The starting design was a 93-residue helical minibinder modelled against 50S ribosomal protein L13 from a Candidatus Woesearchaeota archaeon. Nothing was measured in the lab: every structure and outcome here was computed.

Target: MTERIIDAKEALVGRLATVVAKAALLGDTIKIINCEQAVVSGTKQHILQRAVQYYQRGIHTKGPFVSRLPDRYVRRIIRGMLPHKQPKGIAAYRRIMCYMGIPEDLKTKTIENISEAHVSKLRGTGYLTIQEICTSLGGKR

Starting design: DDEETIKILRKKIKKAVKALKKKDEYKAYNIKKEIKRILVDNYGFNVGLKVYRKLFPDDPDDDDEYEKKYDKYFELTKDEIKEYKKIIDKALS

The two are predicted to dock like this:
């Protein structure tokens, strides 16, 4: 089983999430950095409407604004790509860790980019960063 | 080395508690994530996550509440229970 450090900067979250979910199901430990700099394609209104629906689920949290942080937003999108109610999906979800920025001790490790997820693969100009989405929902950076 | 890991954990736990007392939730959140990563990297998901949840039982991370729902799939052995209790005792000493 392999530890992989993946840079989410300028990565399309949906494409990134597919790659990460498959790798985690195969047993890889995935650490995703720069989650706030990942992007979601679409119109601003569409993106934000989906994000609001995402945060209106009936899960009670005891702390302020944790679920509105960019690293949590990205991790939850990946959870949607997993069979997360089955033991193998739950175990895969545990192997995925997400971070804002770059943790100091990960800076010295080999960092991957997922070229097929890069925002340059879009032909349009419609996207928001995860940071922009979370800020619009009242989350902290 | 376990002794070096415990030393790092002690320092970070003290910093996290200090940030929580100051109600600096963002700083506390980031330090707690570092603690979780260190625990998992050094002791694995079963023992490491159990130590984390015992250290921060009121953590508002809904992913942790999601995983608690499925704890039956990750039950600790008797040796793992002894191990996590030993780690907690060392980290809080």
């Amino acid at each position: 089983m392999t530890e992989r450090i993946i840079d989410a900067k300028e990565a399309l979250v949906g494409r990134l999430a597919t790659v990460v979910a498959k790798a985690a199901l195969l047993g890889d430990t995935i650490k995703i950095i720069n989650c706030e700099q990942a992007v979601v394609s679409g119109t601003k209104q569409h993106i934000l409407q989906r994000a609001v629906q995402y945060y209106q689920r009936g899960i009670h949290t005891k702390g302020p604004f944790v679920s509105r942080l960019p690293d949590r937003y990205v991790r939850r999108i990946i959870r949607g790509m997993l069979p997360h109610k089955q033991p193998k999906g739950i175990a895969a979800y545990r192997r995925i860790m997400c971070y804002m920025g770059i943790p100091e001790d990960l800076k010295t490790k080999t960092i991957e980019n997922i070229s097929e997820a890069h925002v340059s693969k879009l032909r349009g100009t419609g996207y928001l960063t995860i940071q922009e989405i979370c800020t619009s929902l009242g989350g902290k950076r | 080395d376990d002794e070096e890991t415990i030393k790092i954990l002690r320092k970070k736990i003290k910093k996290a508690v200090k940030a929580l007392k100051k109600k600096d939730e963002y700083k506390a959140y980031n330090i707690k994530k570092e603690i979780k990563r260190i625990l998992v990297d050094n002791y694995g998901f079963n023992v490491g996550l159990k130590v984390y949840r015992k250290l921060f039982p009121d953590d508002p991370d809904d992913d942790d509440e999601y995983e608690k729902k499925y704890d039956k799939y990750f039950e600790l052995t008797k040796d793992e229970i002894k191990e996590y209790k030993k780690i907690i005792d060392k980290a809080l000493s």

The binder sat on a largely basic surface. Its helix 2 ran from the target's L69 and D71 across the strand carrying M97 and Y99, while helix 3 rested against target R94. Helix 4 offered acidic side chains to target R72, R75, R76 and R79. Further along, binder Y66, Y70, Y73 and F74 covered a patch around the target's H84, P87, I90 and Y93.

## Candidate 1: E65D

E65D was predicted to bind worse than the starting design. E65, in helix 4, had no persistent target contact, and the variant could not be placed with confidence. Aspartate is less favorable in helices than glutamate, which may have mattered, but the contacts offered no explanation.

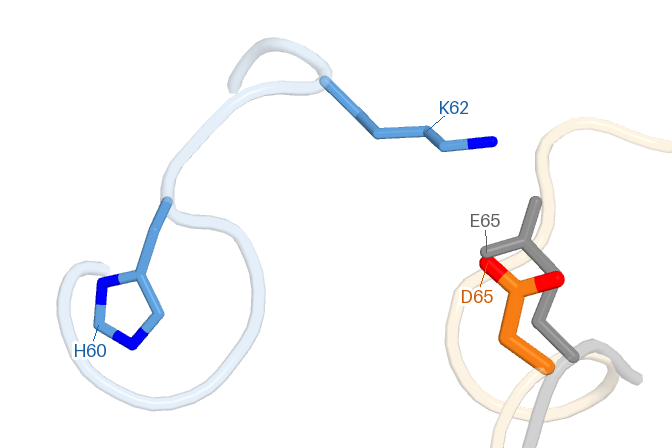
E65D near target H60 and K62, with the old side chain gray, the new one orange and target residues blue. The close-ups each come from a single predicted structure, whose polar contacts are dashed; the text follows the consensus of the predictions, so the two can differ.

## Candidate 2: V40E+D62N

With V40E+D62N, predicted binding was far worse, and no reliable pose emerged. V40 in helix 2 had lain against target M97, and D62 in helix 4 had formed a salt bridge with target R76. The pair put an acid at a hydrophobic contact and neutralized a charge partner; either could have hurt.

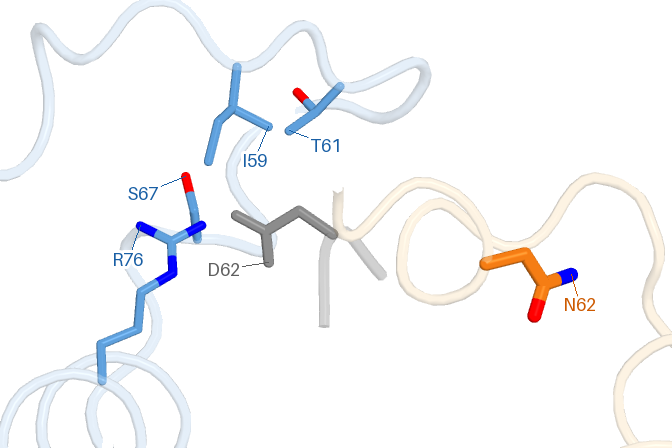
D62N laid onto the earlier pose, with target I59, T61, S67 and R76.

## Candidate 3: F45V+D62E

F45V+D62E was predicted to bind better and became the working design. In helix 3, F45 had contacted target R94, R95 and M97, whereas valine kept only R94. E62 retained the negative charge but gave up the bridge to target R76 and just grazed R72. These thinner contacts did not explain the gain, and neither mutation could be credited separately.

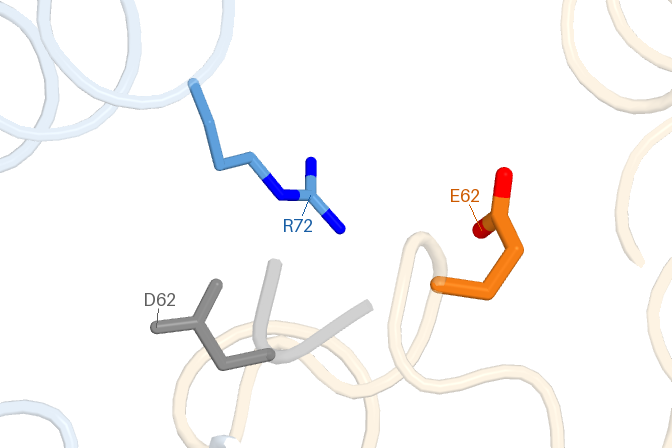
D62E beside target R72, with the old binder laid onto the new pose.

## Candidate 4: D64Y+Y66E

D64Y+Y66E made predicted binding far worse, leaving the pose uncertain. Both positions lay in helix 4, where D64 had no lasting target contact but Y66 rested on target R79, I90 and Y93. Losing that broad aromatic surface was the likelier problem, though the tyrosine added at 64 may have contributed.

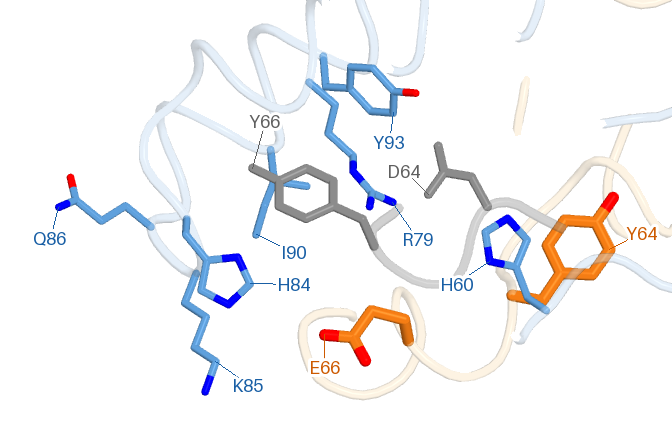
Y66E and D64Y laid onto the earlier pose, with target residues including R79, H84, I90 and Y93.

## Candidate 5: D61E+Y73I

The prediction for D61E+Y73I was also far worse binding, without a dependable pose. D61, in the loop before helix 4, had only brushed target R72, while Y73 in helix 4 had lain against target P87. Aromatic rings stack well on proline, which isoleucine cannot mimic, but the two effects were not separated.

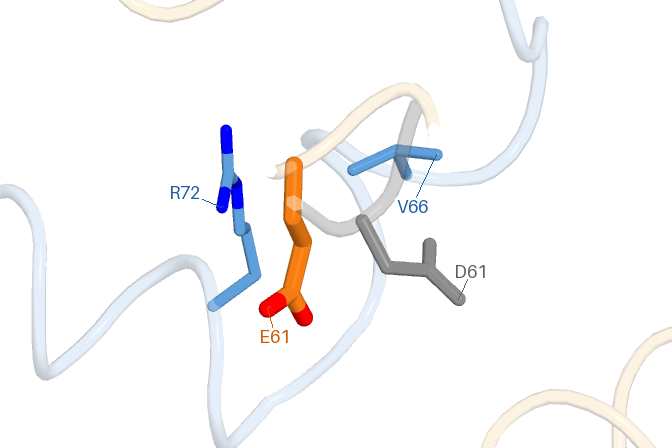
D61E with target V66 and R72.

## Candidate 6: E75P

E75P was predicted to bind better and joined the working design. Position 75, in the loop after helix 4, made no consistent target contact with either side chain. Elsewhere, binder Y29 regained a hydrogen bond and D63 a salt bridge to target R72, both lost in candidate 3. Proline may have helped indirectly by stiffening the backbone next to binder F74.

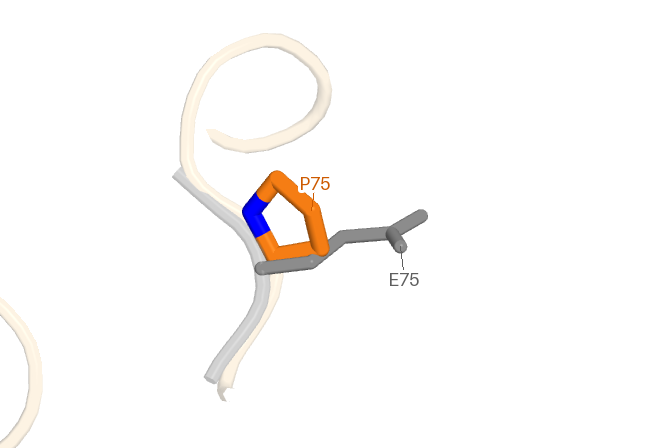
E75P, with no target residue close enough to be drawn.

## Candidate 7: Y66K+Y70H

For Y66K+Y70H, binding was predicted to be far worse, and the binder's placement was unresolved. These tyrosines, a turn apart in helix 4, had shared target I90, with Y66 also reaching target R79 and Y93, and Y70 reaching K85. The pair reduced the aromatic cover and brought a positive charge toward basic residues, both plausible penalties.

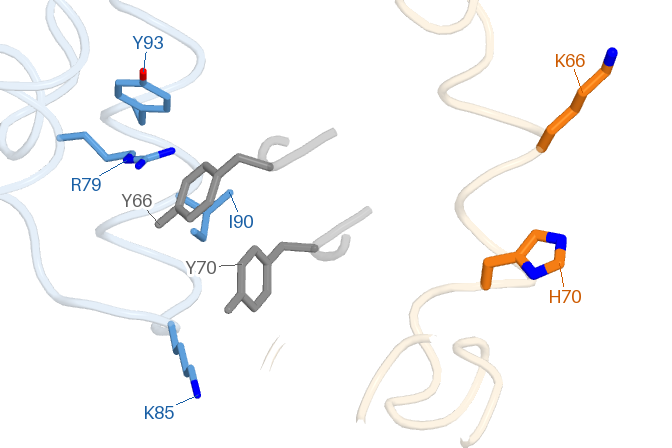
Y66K and Y70H laid onto the earlier pose, with target R79, K85, I90 and Y93.

## Candidate 8: V40K

V40K improved predicted binding and was carried forward. Like valine, lysine lay against target M97, but it also hydrogen-bonded to the backbone of target R94, and binder R37 gained contact with M97. A long nonpolar stem ending in a hydrogen-bond donor seemed to suit this site, despite the like charge of target R75 nearby.

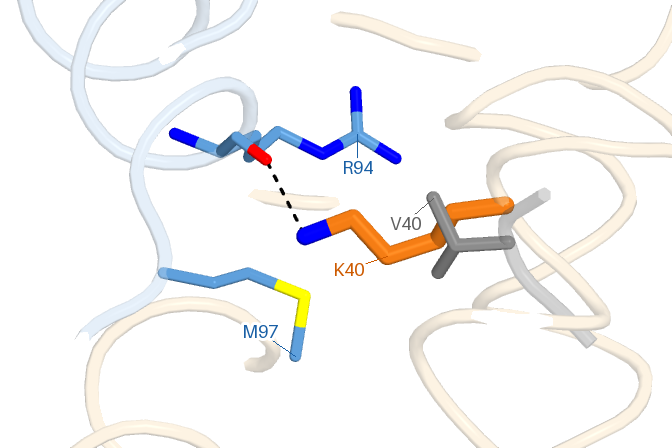
V40K with target R94 and M97.

## Candidate 9: Y70I

Y70I was predicted to bind far worse. Isoleucine kept the contact with target I90 but exchanged K85 for R94. Meanwhile, binder D63 lost its salt bridge to target R75 and both its hydrogen bond and packing with Y93. Hydrophobicity alone was evidently insufficient; the tyrosine's shape may have helped seat helix 4.

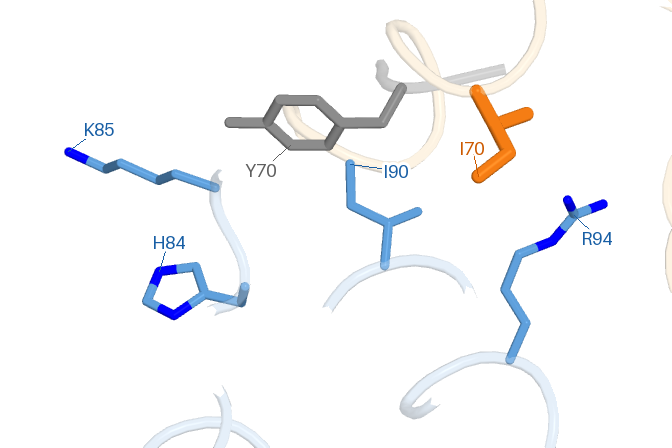
Y70I with target H84, K85, I90 and R94.

## Candidate 10: Y29H+K33I

Y29H+K33I, both in helix 2, gave better predicted binding and entered the working design. Histidine preserved the tyrosine's contacts with target L69 and D71, including the D71 hydrogen bond, and added packing on R72. Isoleucine stayed against target Y99 but gave up lysine's salt bridge to D71 and hydrogen bond to the C98 backbone. A compact hydrophobe may have suited Y99, though neither mutation was tested alone.

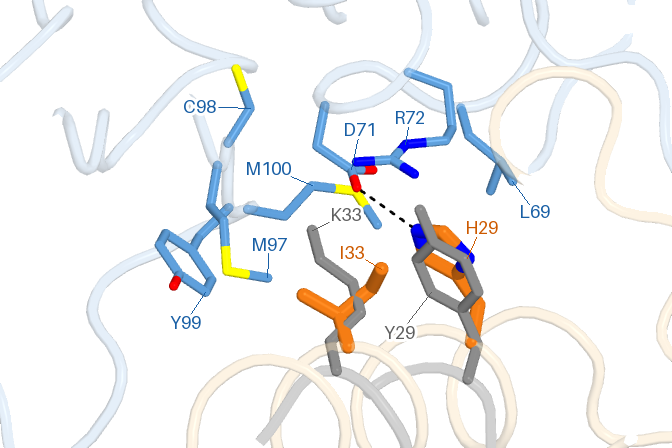
Y29H and K33I with target residues including L69, D71, R72, C98 and Y99.

## Candidate 11: H29Y+P60D

H29Y+P60D was predicted to bind worse. The restored tyrosine touched target V66, L69 and D71 and hydrogen-bonded to D71 and R72. In the loop before helix 4, proline had skimmed target K62, G63 and P64, whereas aspartate settled against K62. Binder Y66 lost target H84 while gaining I90 and Y93. That shift, or a looser loop, might have been responsible.

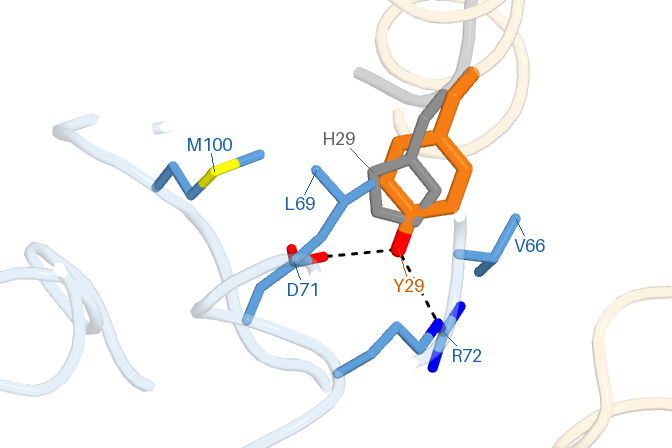
H29Y with target V66, L69, D71, R72 and M100.

## Candidate 12: Y66Q

On its own, Y66Q made predicted binding far worse. Tyrosine had packed against target R79 and H84 and hydrogen-bonded to H84, while glutamine hardly reached either. Binder N46 also lost its hydrogen bond to target R94. Together with the glutamate and lysine variants, this suggested that a flexible polar chain could not replace the ring.

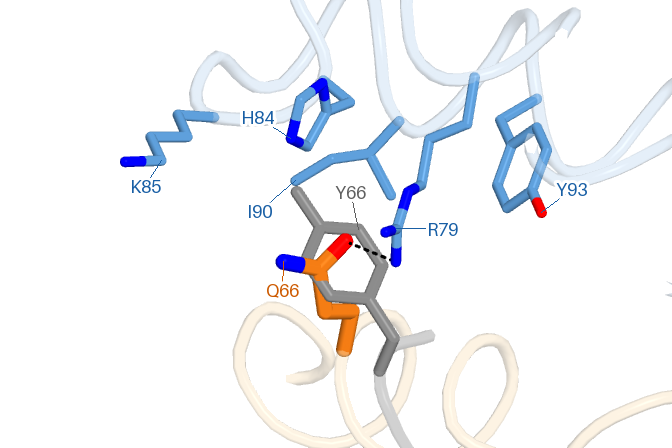
Y66Q with target R79, H84, K85, I90 and Y93.

## Candidate 13: F74H

Far worse binding was predicted for F74H. Phenylalanine, just past helix 4, had nestled against target I90, A91 and R94. The smaller, more polar histidine held no stable contact, and the pose shifted, with binder Y26 leaving target L69 and binder K36 leaving M97. F74 therefore looked like a hydrophobic anchor for the whole arrangement.

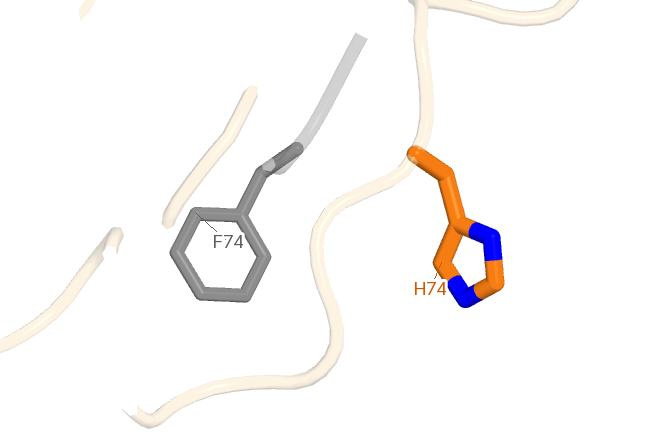
F74H with the old binder laid onto the new pose and no target residue close enough to be drawn.

## Candidate 14: K40L+P60A

K40L+P60A was predicted to bind far worse. Leucine could not make lysine's hydrogen bond to the target R94 backbone and only grazed R94 and M97, while alanine kept just a faint contact with target P64. Binder R37 lost its hydrogen bond to target Y99 too. The missing donor at 40 was a plausible cause, confounded by the loss of the loop proline.

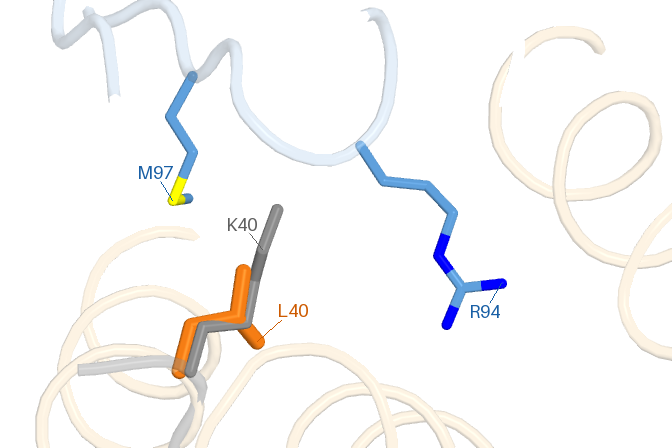
K40L with target R94 and M97.

## Candidate 15: E62Y+D63E

With E62Y+D63E, the binder was predicted to bind far worse. E62 had by now settled against target T61 and V66 and formed a salt bridge with R79; tyrosine made only glancing contacts. Lengthening residue 63 preserved its hydrogen bond to target Y93 but moved its salt bridges from R72 and R75 to R76 and R79. Either the lost charge or the altered pairing could have mattered.

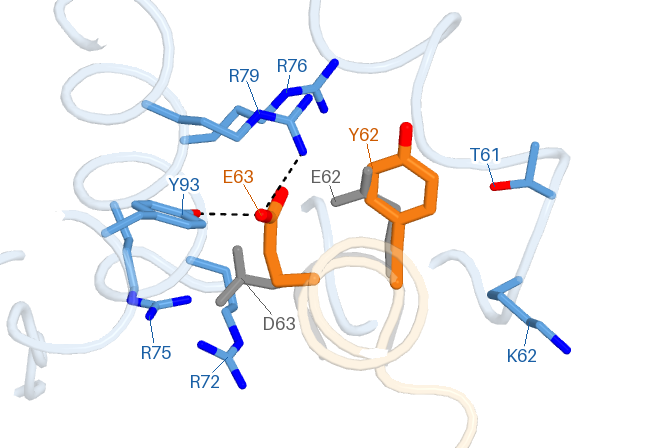
D63E and E62Y with target residues including R72, R75, R76, R79 and Y93.

## Candidate 16: V45I+P60W

Predicted binding was far worse for V45I+P60W. Isoleucine contacted target R94 as valine had. Tryptophan pressed against target K62 and G63 and made a backbone hydrogen bond to R72, but the pose moved, and helix 2 lost packing on target L69, M97 and K31. The bulky ring may have displaced the binder, although V45I could not be excluded.

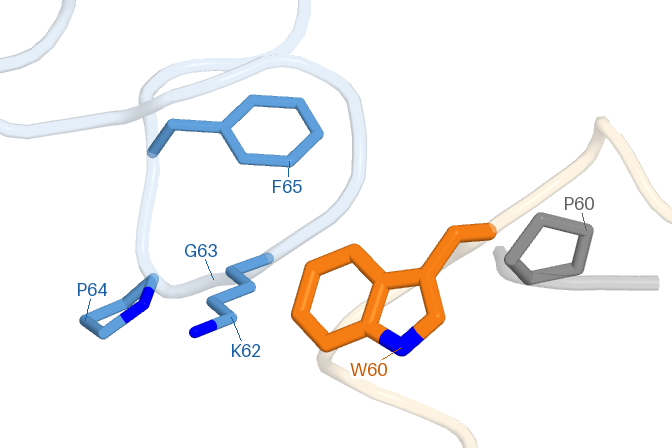
P60W with target K62, G63, P64 and F65.

## Candidate 17: E62Y

E62Y alone was predicted to bind far worse. Tyrosine lost the salt bridge to target R79 and merely skimmed the stretch from G58 to V66, while binder Y73 lost its hydrogen bond to the target K85 backbone. This mutation could thus account for candidate 15, leaving the effect of D63E unknown. As with D62N, removing the acid plausibly cost attraction to the target's arginines.

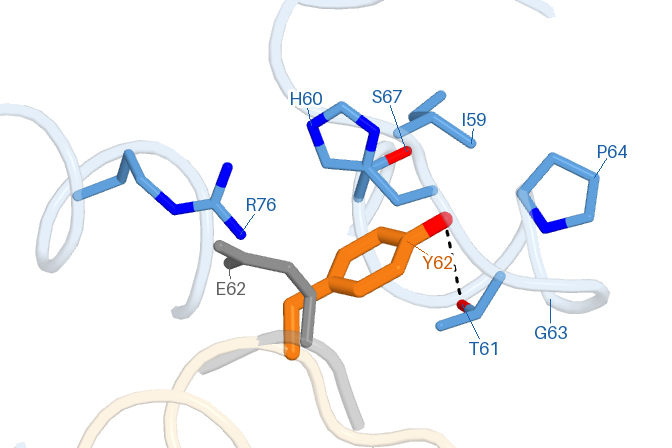
E62Y with target residues including I59, H60, T61, P64 and R76.

## Candidate 18: K40R+D71G

K40R+D71G was predicted to bind worse. Arginine kept both the hydrogen bond to the target R94 backbone and the contact with M97. Binder position 71, in helix 4, scarcely touched target R94 before or after. These contacts did not explain the decline; glycine may have weakened the helix, but arginine was not tested separately.

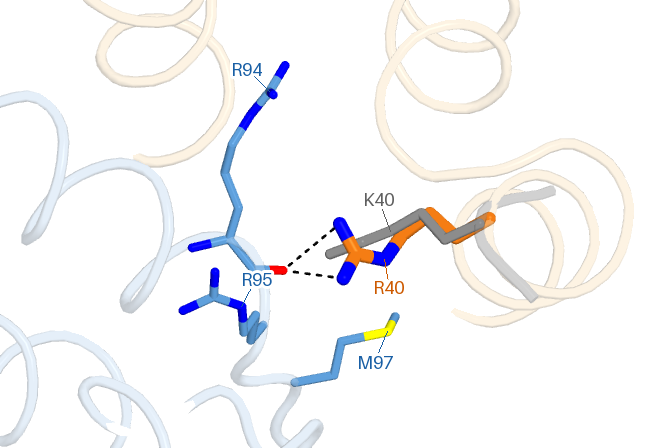
K40R with target R94, R95 and M97.

## The resulting design

The best design overall was candidate 10, carrying Y29H+K33I+V40K+F45V+D62E+E75P. It was predicted to bind far better than the start, with a confidently modelled interface.

Final design: DDEETIKILRKKIKKAVKALKKKDEYKAHNIKIEIKRILKDNYGVNVGLKVYRKLFPDDPDEDDEYEKKYDKYFPLTKDEIKEYKKIIDKALS

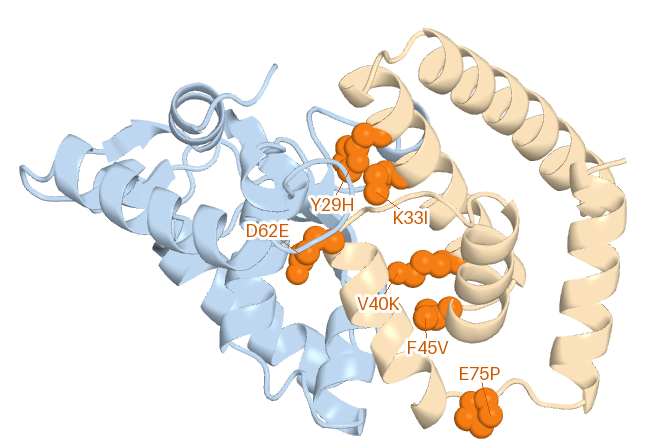
The final complex, with the target pale blue, the binder pale orange and side chains that differ from the start as orange spheres.

## What the target wants

The predictions favored aromatic cover on the target surface from R79 to R94. Binder Y66, Y70 and F74 each suffered a large predicted loss when replaced alone, and Y73 on target P87 probably belonged with them. Beside these rings, the predictions favored acids facing the target's arginines: E62 toward R79, with D63 and E67 supplying salt bridges around R72 and R75.

Along helix 2, the favored arrangement had K40 lying on target M97 and donating a hydrogen bond to the R94 backbone. H29 at target D71 and I33 on Y99 were favored as a pair, as was V45 on target R94 together with E62. Binder Y26, R37 and D41 made further contacts but went untested. Proline helped at binder position 75, and every variant lacking P60 fared worse, though always with a second mutation.

The predictions argued against smaller or more polar replacements for the aromatic anchors, removing the acid at 62, and probably an acid or a purely hydrophobic side chain at 40. They also cautioned against adding local contacts at the cost of shifting the whole binder.